The target is a bacterial DUF5678 domain-containing protein.

Target sequence: MSPHELIERAEETYRGVYQGALKDELERTAWGKFLIINVDTGEHLLADTRAEALRQFRARFPYAPSYVLRVGVLPVVA

Starting antibody Fv, numbered sequentially along each chain (H: marks heavy-chain residues, L: light-chain residues, and unprefixed residues are the target's): VH: QVQLVQSGAEVKKPGASVKVSCKVSGYDADDYDIHWVRQAPGKGLEWMGGFNNFFGMIIYAQKFQGRVTMTEDTSTDTAYMELSSLRSEDTAVYYCATSPINVIYGGWLGPWGQGTLVTVSS VL: QSVVTQPPSVSAAPGQKVTISCSGSSSNKGIYGVSWYQQLPGTAPKLLIYDNSKRPSGIPDRFSGSKSGTSATLGITGLQTGDEADYYCGTLDDNSWELVFGGGTKLTVL

All structures and changes in binding described here were predicted, not measured.

The first variant was H:p.Asp31Arg + H:p.Asn102Ser + L:p.Tyr50Ile + L:p.Pro56Glu. H:Asp31 had formed a salt bridge with Arg70, H:Asn102 had touched Leu69, Pro75 and the Val73 backbone, and both light-chain residues had rested against Val77. The set was predicted to reduce affinity sharply. No reliable bound structure emerged, so charge repulsion at Arg70 and poorer packing at Val77 were only possible explanations.

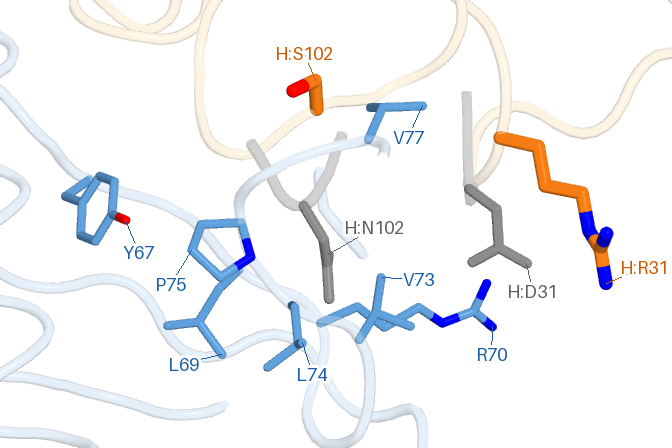
H:p.Asn102Ser and H:p.Asp31Arg near Leu69, Arg70 and Pro75, with old side chains gray, new ones orange and target residues blue. These views use one predicted model apiece and draw its polar contacts as dashes; only those that persist from model to model count as bonds in the text.

Next, L:p.Leu92Tyr replaced a leucine that grazed Pro3 and Ile7. When it was introduced into the starting design, predicted binding declined. The tyrosine leaned on Ile7, but L:Asp94 lost its hydrogen bond to the His4 backbone, suggesting that the larger ring disturbed its own loop.

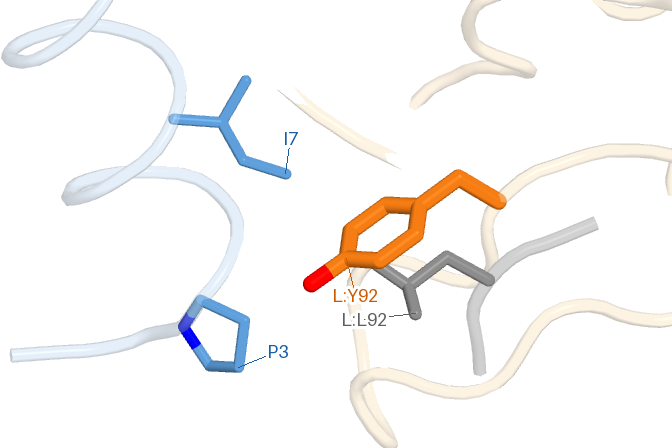
L:p.Leu92Tyr beside Pro3 and Ile7.

In H:p.Tyr27Met + H:p.Ile101Asp + H:p.Val103His + H:p.Tyr105Val, H:Ile101 had lain against Phe34 and Arg50, and H:Tyr105 against Ile7; the other two had no lasting contact. The computed change in binding was a large decrease. The complex could not be modelled with confidence. Placing a charge beside Phe34 may have been costly, but no single change could be blamed.

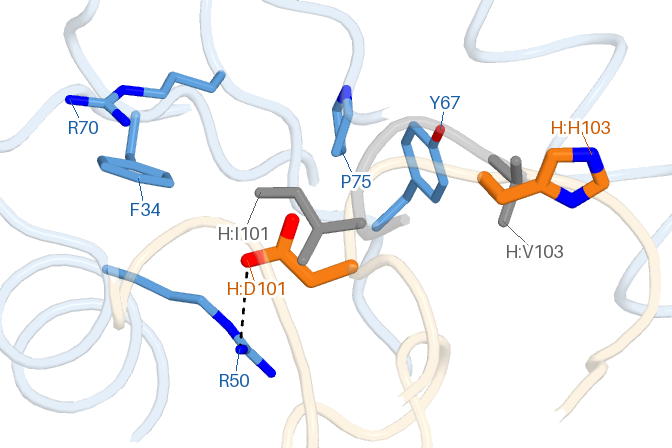
H:p.Ile101Asp and H:p.Val103His with Phe34, Arg50 and Tyr67.

H:p.Asn53Leu + H:p.Tyr105Leu + L:p.Leu92Tyr altered an asparagine hydrogen-bonded to Arg50 and two residues that touched Ile7. The model expected binding to fall. H:Leu53 met Val68 and bonded through its backbone to Ser66, but offered Arg50 no polar partner, while the other two only brushed Ile7. The light-chain change had already been unfavorable alone.

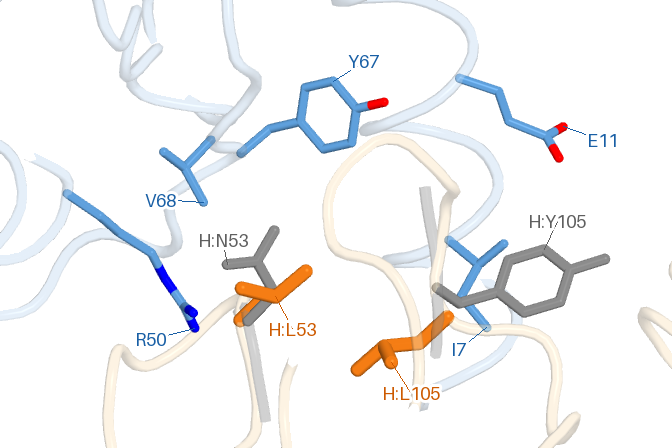
H:p.Asn53Leu and H:p.Tyr105Leu with Ile7, Arg50 and Val68.

H:p.Asp31Leu removed the CDR-H1 aspartate that paired with Arg70. It was predicted to enhance affinity. The leucine settled against Arg70 and Pro75, and H:Phe55 gained contact with Leu6. An exposed salt bridge can be worth little in water, and covering nonpolar surface probably paid better here. This became the best design so far.

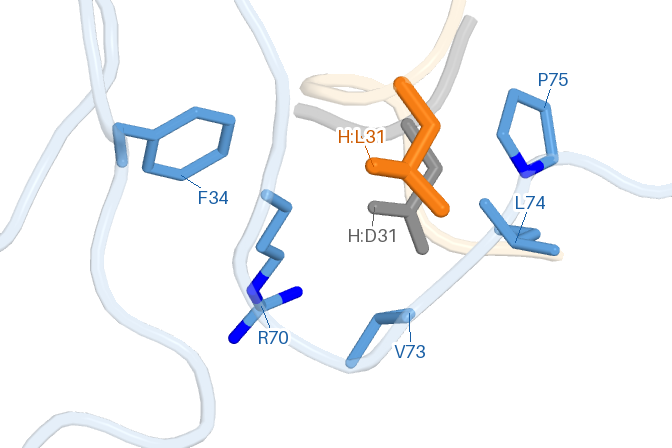
H:p.Asp31Leu among Phe34, Arg70 and Pro75.

L:p.Ile31Leu swapped a CDR-L1 residue that made no consistent contact with the target. With it in place, predicted binding held steady. The leucine also stayed clear of the target, and although H:Phe55 lost touch with Leu6, little seemed to depend on the swap. It was not kept.

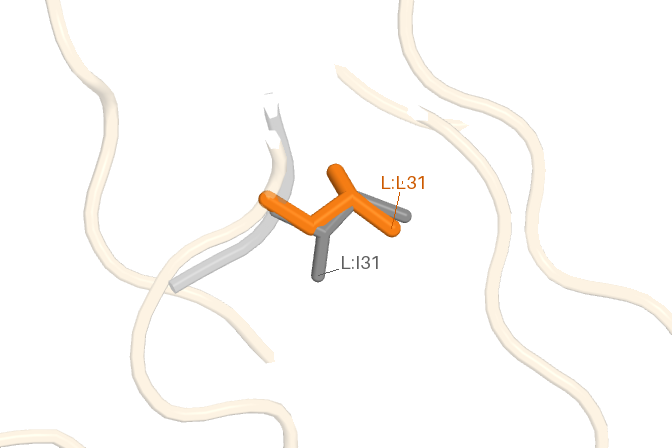
L:p.Ile31Leu, with no target residue near enough to draw.

H:p.Ile104Leu changed a CDR-H3 residue nestled against Ile7, Glu11 and Tyr67. The calculation showed essentially no change in binding. Leucine traded Ile7 for Ala10, and H:Phe55 lost a backbone hydrogen bond to Arg58. The site apparently accepted either isomer, and isoleucine stayed.

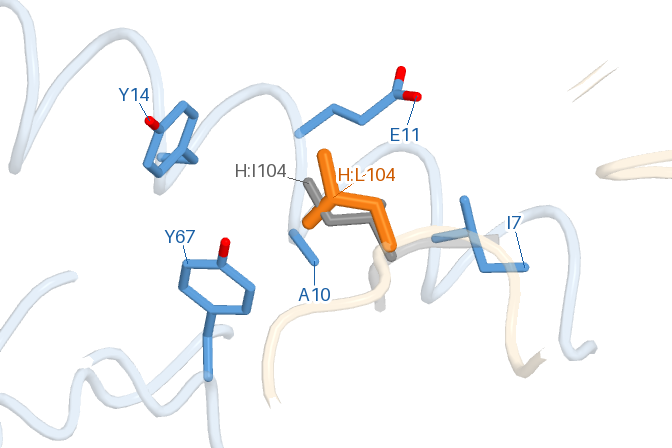
H:p.Ile104Leu with Ile7, Ala10, Glu11 and Tyr67.

H:p.Phe51Lys replaced a CDR-H2 ring that lay against Arg50. Binding was expected to hold. The lysine put positive charge near Arg50, and H:Asn53 and H:Ile101 lost their contacts with Ser66 and Phe34, respectively. However, H:Asn102 picked up Leu74 and hydrogen bonds to the Arg70 and Val73 backbones, which may have compensated. Phenylalanine was retained.

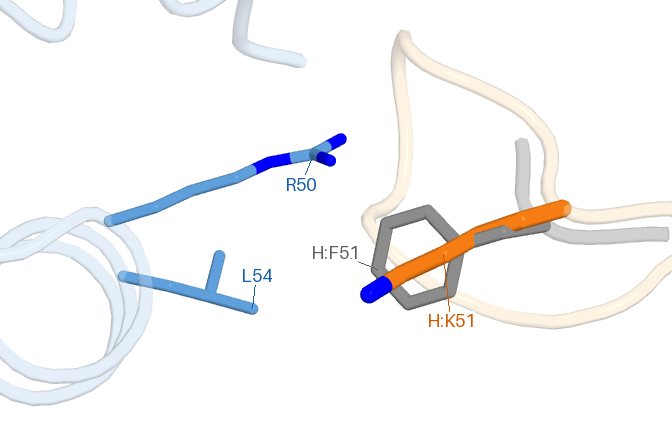
H:p.Phe51Lys beside Arg50 and Leu54.

H:p.Phe54Ile altered a residue that covered Leu6, Ile7 and Ala10 while pairing backbone to backbone with Ser66. The prediction classed it as affinity-enhancing. Isoleucine kept Leu6, Ile7 and the pairing, exchanged Ala10 for Pro65, and added hydrogen bonding from its backbone to Ser66. The smaller side chain probably let the loop sit more snugly against the target's strand. The change was carried forward.

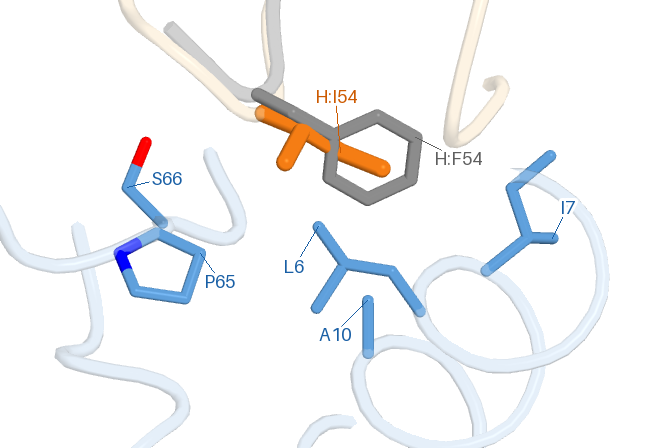
H:p.Phe54Ile with Leu6, Ile7, Pro65 and Ser66.

Then came H:p.Asn53Ile + H:p.Asn102Met + L:p.Trp97Met. H:Asn53 had engaged Arg50, Ser66 and Val68; H:Asn102, Tyr67 and Pro75; and L:Trp97, Pro3, Leu6 and Ile7. When these entered the best design so far, predicted binding declined steeply. H:Met102 spread across Tyr14, Leu69, Leu74 and Pro75, but its predecessor's hydrogen bond to Tyr67 was gone. H:Ile53 could not bond to Arg50, and L:Met97 reached only Pro3. These losses likely outweighed the new packing, though their shares were unknown.

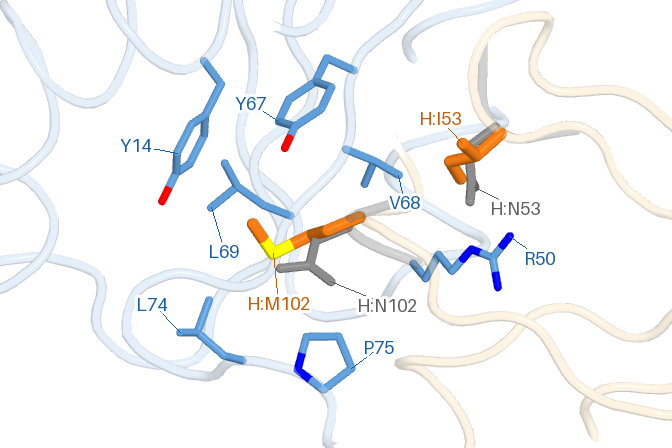
H:p.Asn102Met and H:p.Asn53Ile with Arg50, Val68, Leu69 and Pro75.

In H:p.Gly56Leu + H:p.Tyr105Arg + L:p.Ile31Leu, the glycine had skimmed Leu54 and Arg58, the tyrosine had touched Ile7, and the isoleucine had sat apart from the target. Computed binding increased. H:Leu56 filled space against Leu54, Phe57 and Ser66, with a backbone hydrogen bond to Arg58. H:Arg105 landed near the like-charged Arg15, and L:Leu31 remained out of contact. Other light-chain residues gained hydrogen bonds to Ser2, His4 and Glu8. The filled space was a plausible cause, but was never tested alone. All three changes were kept.

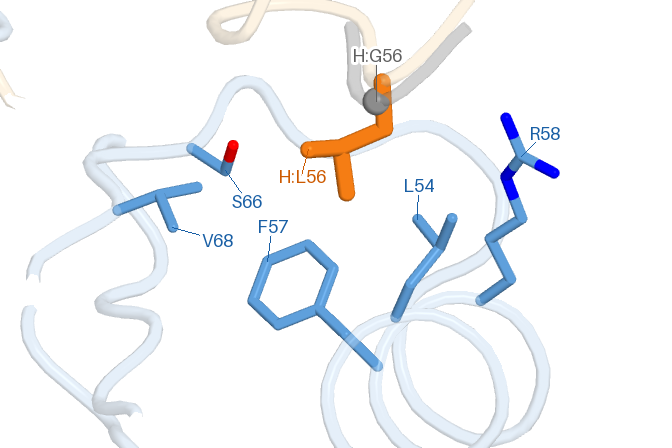
H:p.Gly56Leu with Leu54, Phe57, Arg58 and Ser66.

H:p.Asn53Asp + H:p.Met57Lys + H:p.Ile58Pro + L:p.Tyr32Phe followed. H:Asn53 had bonded to Arg50 and Ser66, H:Met57 had grazed Arg58, H:Ile58 had no regular partner, and L:Tyr32 had met His4, Ile7 and Glu8. The model expected binding to rise. H:Asp53 formed a salt bridge with Arg50, kept Ser66 and touched Val68, while H:Asp30 gained a salt bridge to Arg70. H:Lys57 and H:Pro58 stayed off the target, and L:Phe32 retained only His4. Better charge pairing may explain the gain, consistent with the poor showing of variants carrying leucine or isoleucine at H:53. The whole set was adopted.

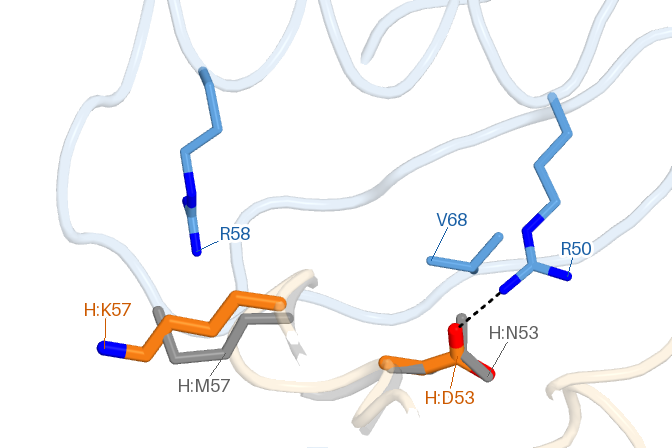
H:p.Asn53Asp and H:p.Met57Lys with Arg50, Arg58 and Val68.

H:p.Ile104Leu was tried again, now that the isoleucine only brushed Ile7. It was predicted to be affinity-neutral. Leucine reached Ile7, Ala10 and Tyr67, but the extra contact brought no evident benefit, and it was left out.

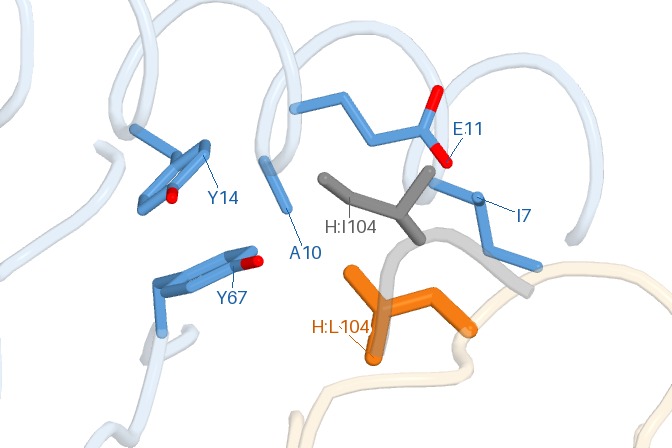
H:p.Ile104Leu with Ile7, Ala10 and Tyr67.

L:p.Pro56Ala trimmed a CDR-L2 proline resting on Val77 and Ala78. After the swap, predicted binding stayed level. Alanine kept only Ala78, which L:Leu47 now touched too, perhaps offsetting the loss. Proline remained.

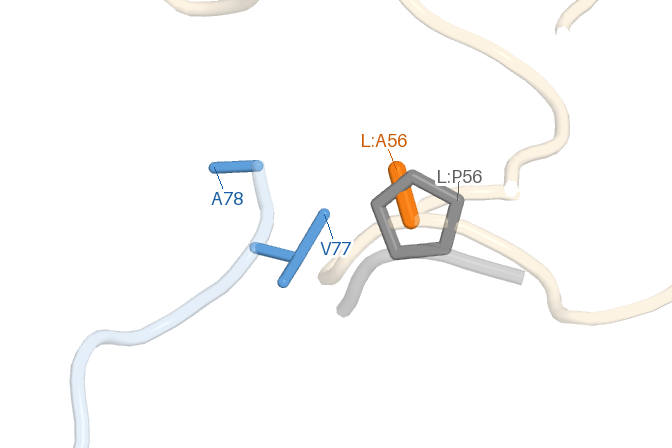
L:p.Pro56Ala beside Val77 and Ala78.

L:p.Asp93Glu lengthened a CDR-L3 side chain that just reached Pro3. No real change in binding was computed. Glutamate made no lasting contact. L:Phe32 gained Pro3, while H:Asp53 lost Val68 and L:Asp94 lost its bond to the His4 backbone, so that bond alone was probably not decisive. The change was dropped.

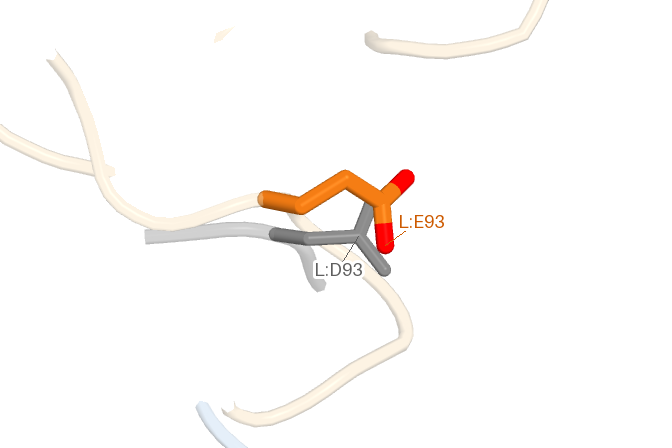
L:p.Asp93Glu, with no target residue near enough to draw.

In H:p.Leu31Ile + H:p.Pro111Leu + L:p.Phe32His + L:p.Leu92Asn, H:Leu31 had lain against Phe34, Arg70 and Pro75, and L:Phe32 against His4. H:Pro111 had lightly touched Ala78, and L:Leu92 had skimmed Pro3 and Ile7. Binding was expected to fall. H:Ile31 added Val73, H:Leu111 pressed on Ala78 and L:His32 kept His4, but L:Asn92 lost contact. L:Pro56 and L:Ser57 also let go of Val77, so the bulkier H:Leu111 may have displaced the target's tail, though the cause was not isolated.

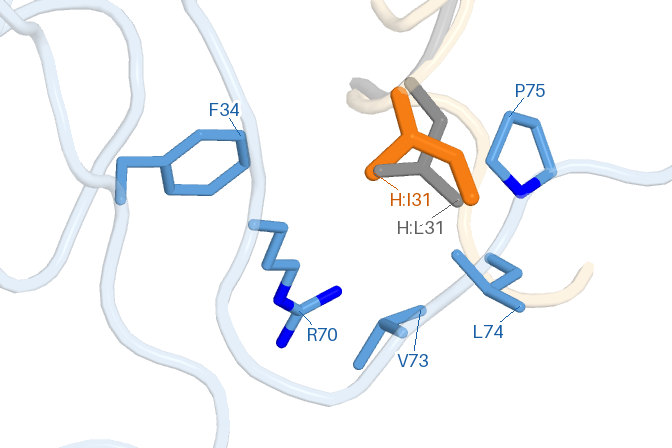
H:p.Leu31Ile among Phe34, Arg70, Val73 and Pro75.

L:p.Phe32Tyr restored the hydroxyl to a ring that touched His4. The prediction rated it affinity-neutral. Tyrosine added contact with Ile7 and a hydrogen bond to Glu8, and the L:Leu92 backbone bonded to His4. These bonds may merely have replaced ones to water. Phenylalanine stayed.

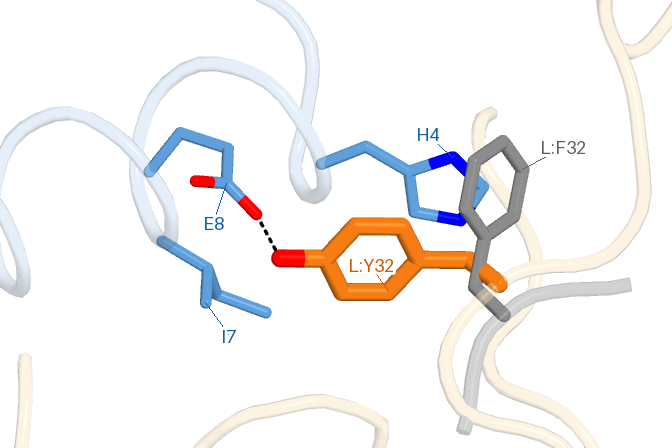
L:p.Phe32Tyr with His4, Ile7 and Glu8.

The best design overall carried H:p.Asp31Leu + H:p.Asn53Asp + H:p.Phe54Ile + H:p.Gly56Leu + H:p.Met57Lys + H:p.Ile58Pro + H:p.Tyr105Arg + L:p.Ile31Leu + L:p.Tyr32Phe. It was predicted to bind far better than the starting design, with a confidently modelled interface.

Final sequence: VH: QVQLVQSGAEVKKPGASVKVSCKVSGYDADLYDIHWVRQAPGKGLEWMGGFNDIFLKPIYAQKFQGRVTMTEDTSTDTAYMELSSLRSEDTAVYYCATSPINVIRGGWLGPWGQGTLVTVSS VL: QSVVTQPPSVSAAPGQKVTISCSGSSSNKGLFGVSWYQQLPGTAPKLLIYDNSKRPSGIPDRFSGSKSGTSATLGITGLQTGDEADYYCGTLDDNSWELVFGGGTKLTVL

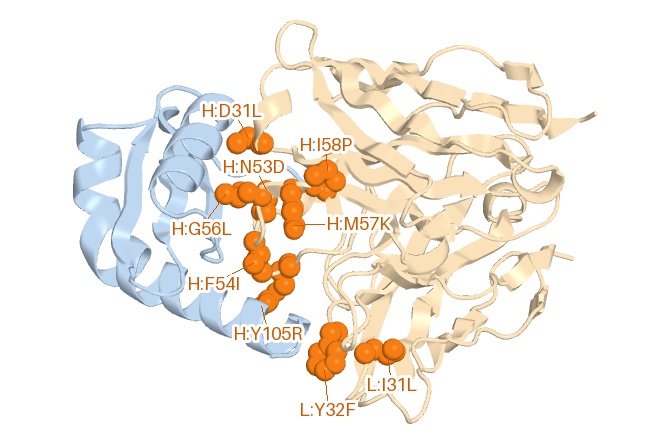
The final complex, with the target pale blue, the binder pale orange and side chains that differ from the start as orange spheres.

For this target, the predictions favored aliphatic side chains on its nonpolar patches. The clearest evidence was for leucine at H:31, against Phe34, Arg70 and Pro75, and isoleucine at H:54, against Leu6, Ile7 and Pro65 with its backbone paired to Ser66. Each helped alone. Leucine at H:56, over Leu54 and Phe57, was favored as part of a set.

Around these, the final model matched charges: H:Asp33 and H:Asp53 with Arg50, H:Asp30 with Arg70, and H:Arg105 with Glu11. H:Ile101 and H:Val103 covered the strand from Tyr67 to Leu69. The light chain held both ends of the target, with L:Trp97, L:Asp94 and an aromatic ring at L:32 on the first helix, and L:Tyr50, L:Pro56 and L:Ser57 at Val77.

The predictions argued against tyrosine at L:92. On evidence from combined changes only, they also discouraged nonpolar residues at H:53, arginine at H:31, aspartate at H:101, shrinking L:Trp97 and loosening the hold on Val77. Conservative swaps at H:104, L:31, L:32 and L:93 made little difference to predicted binding, even when they added contacts.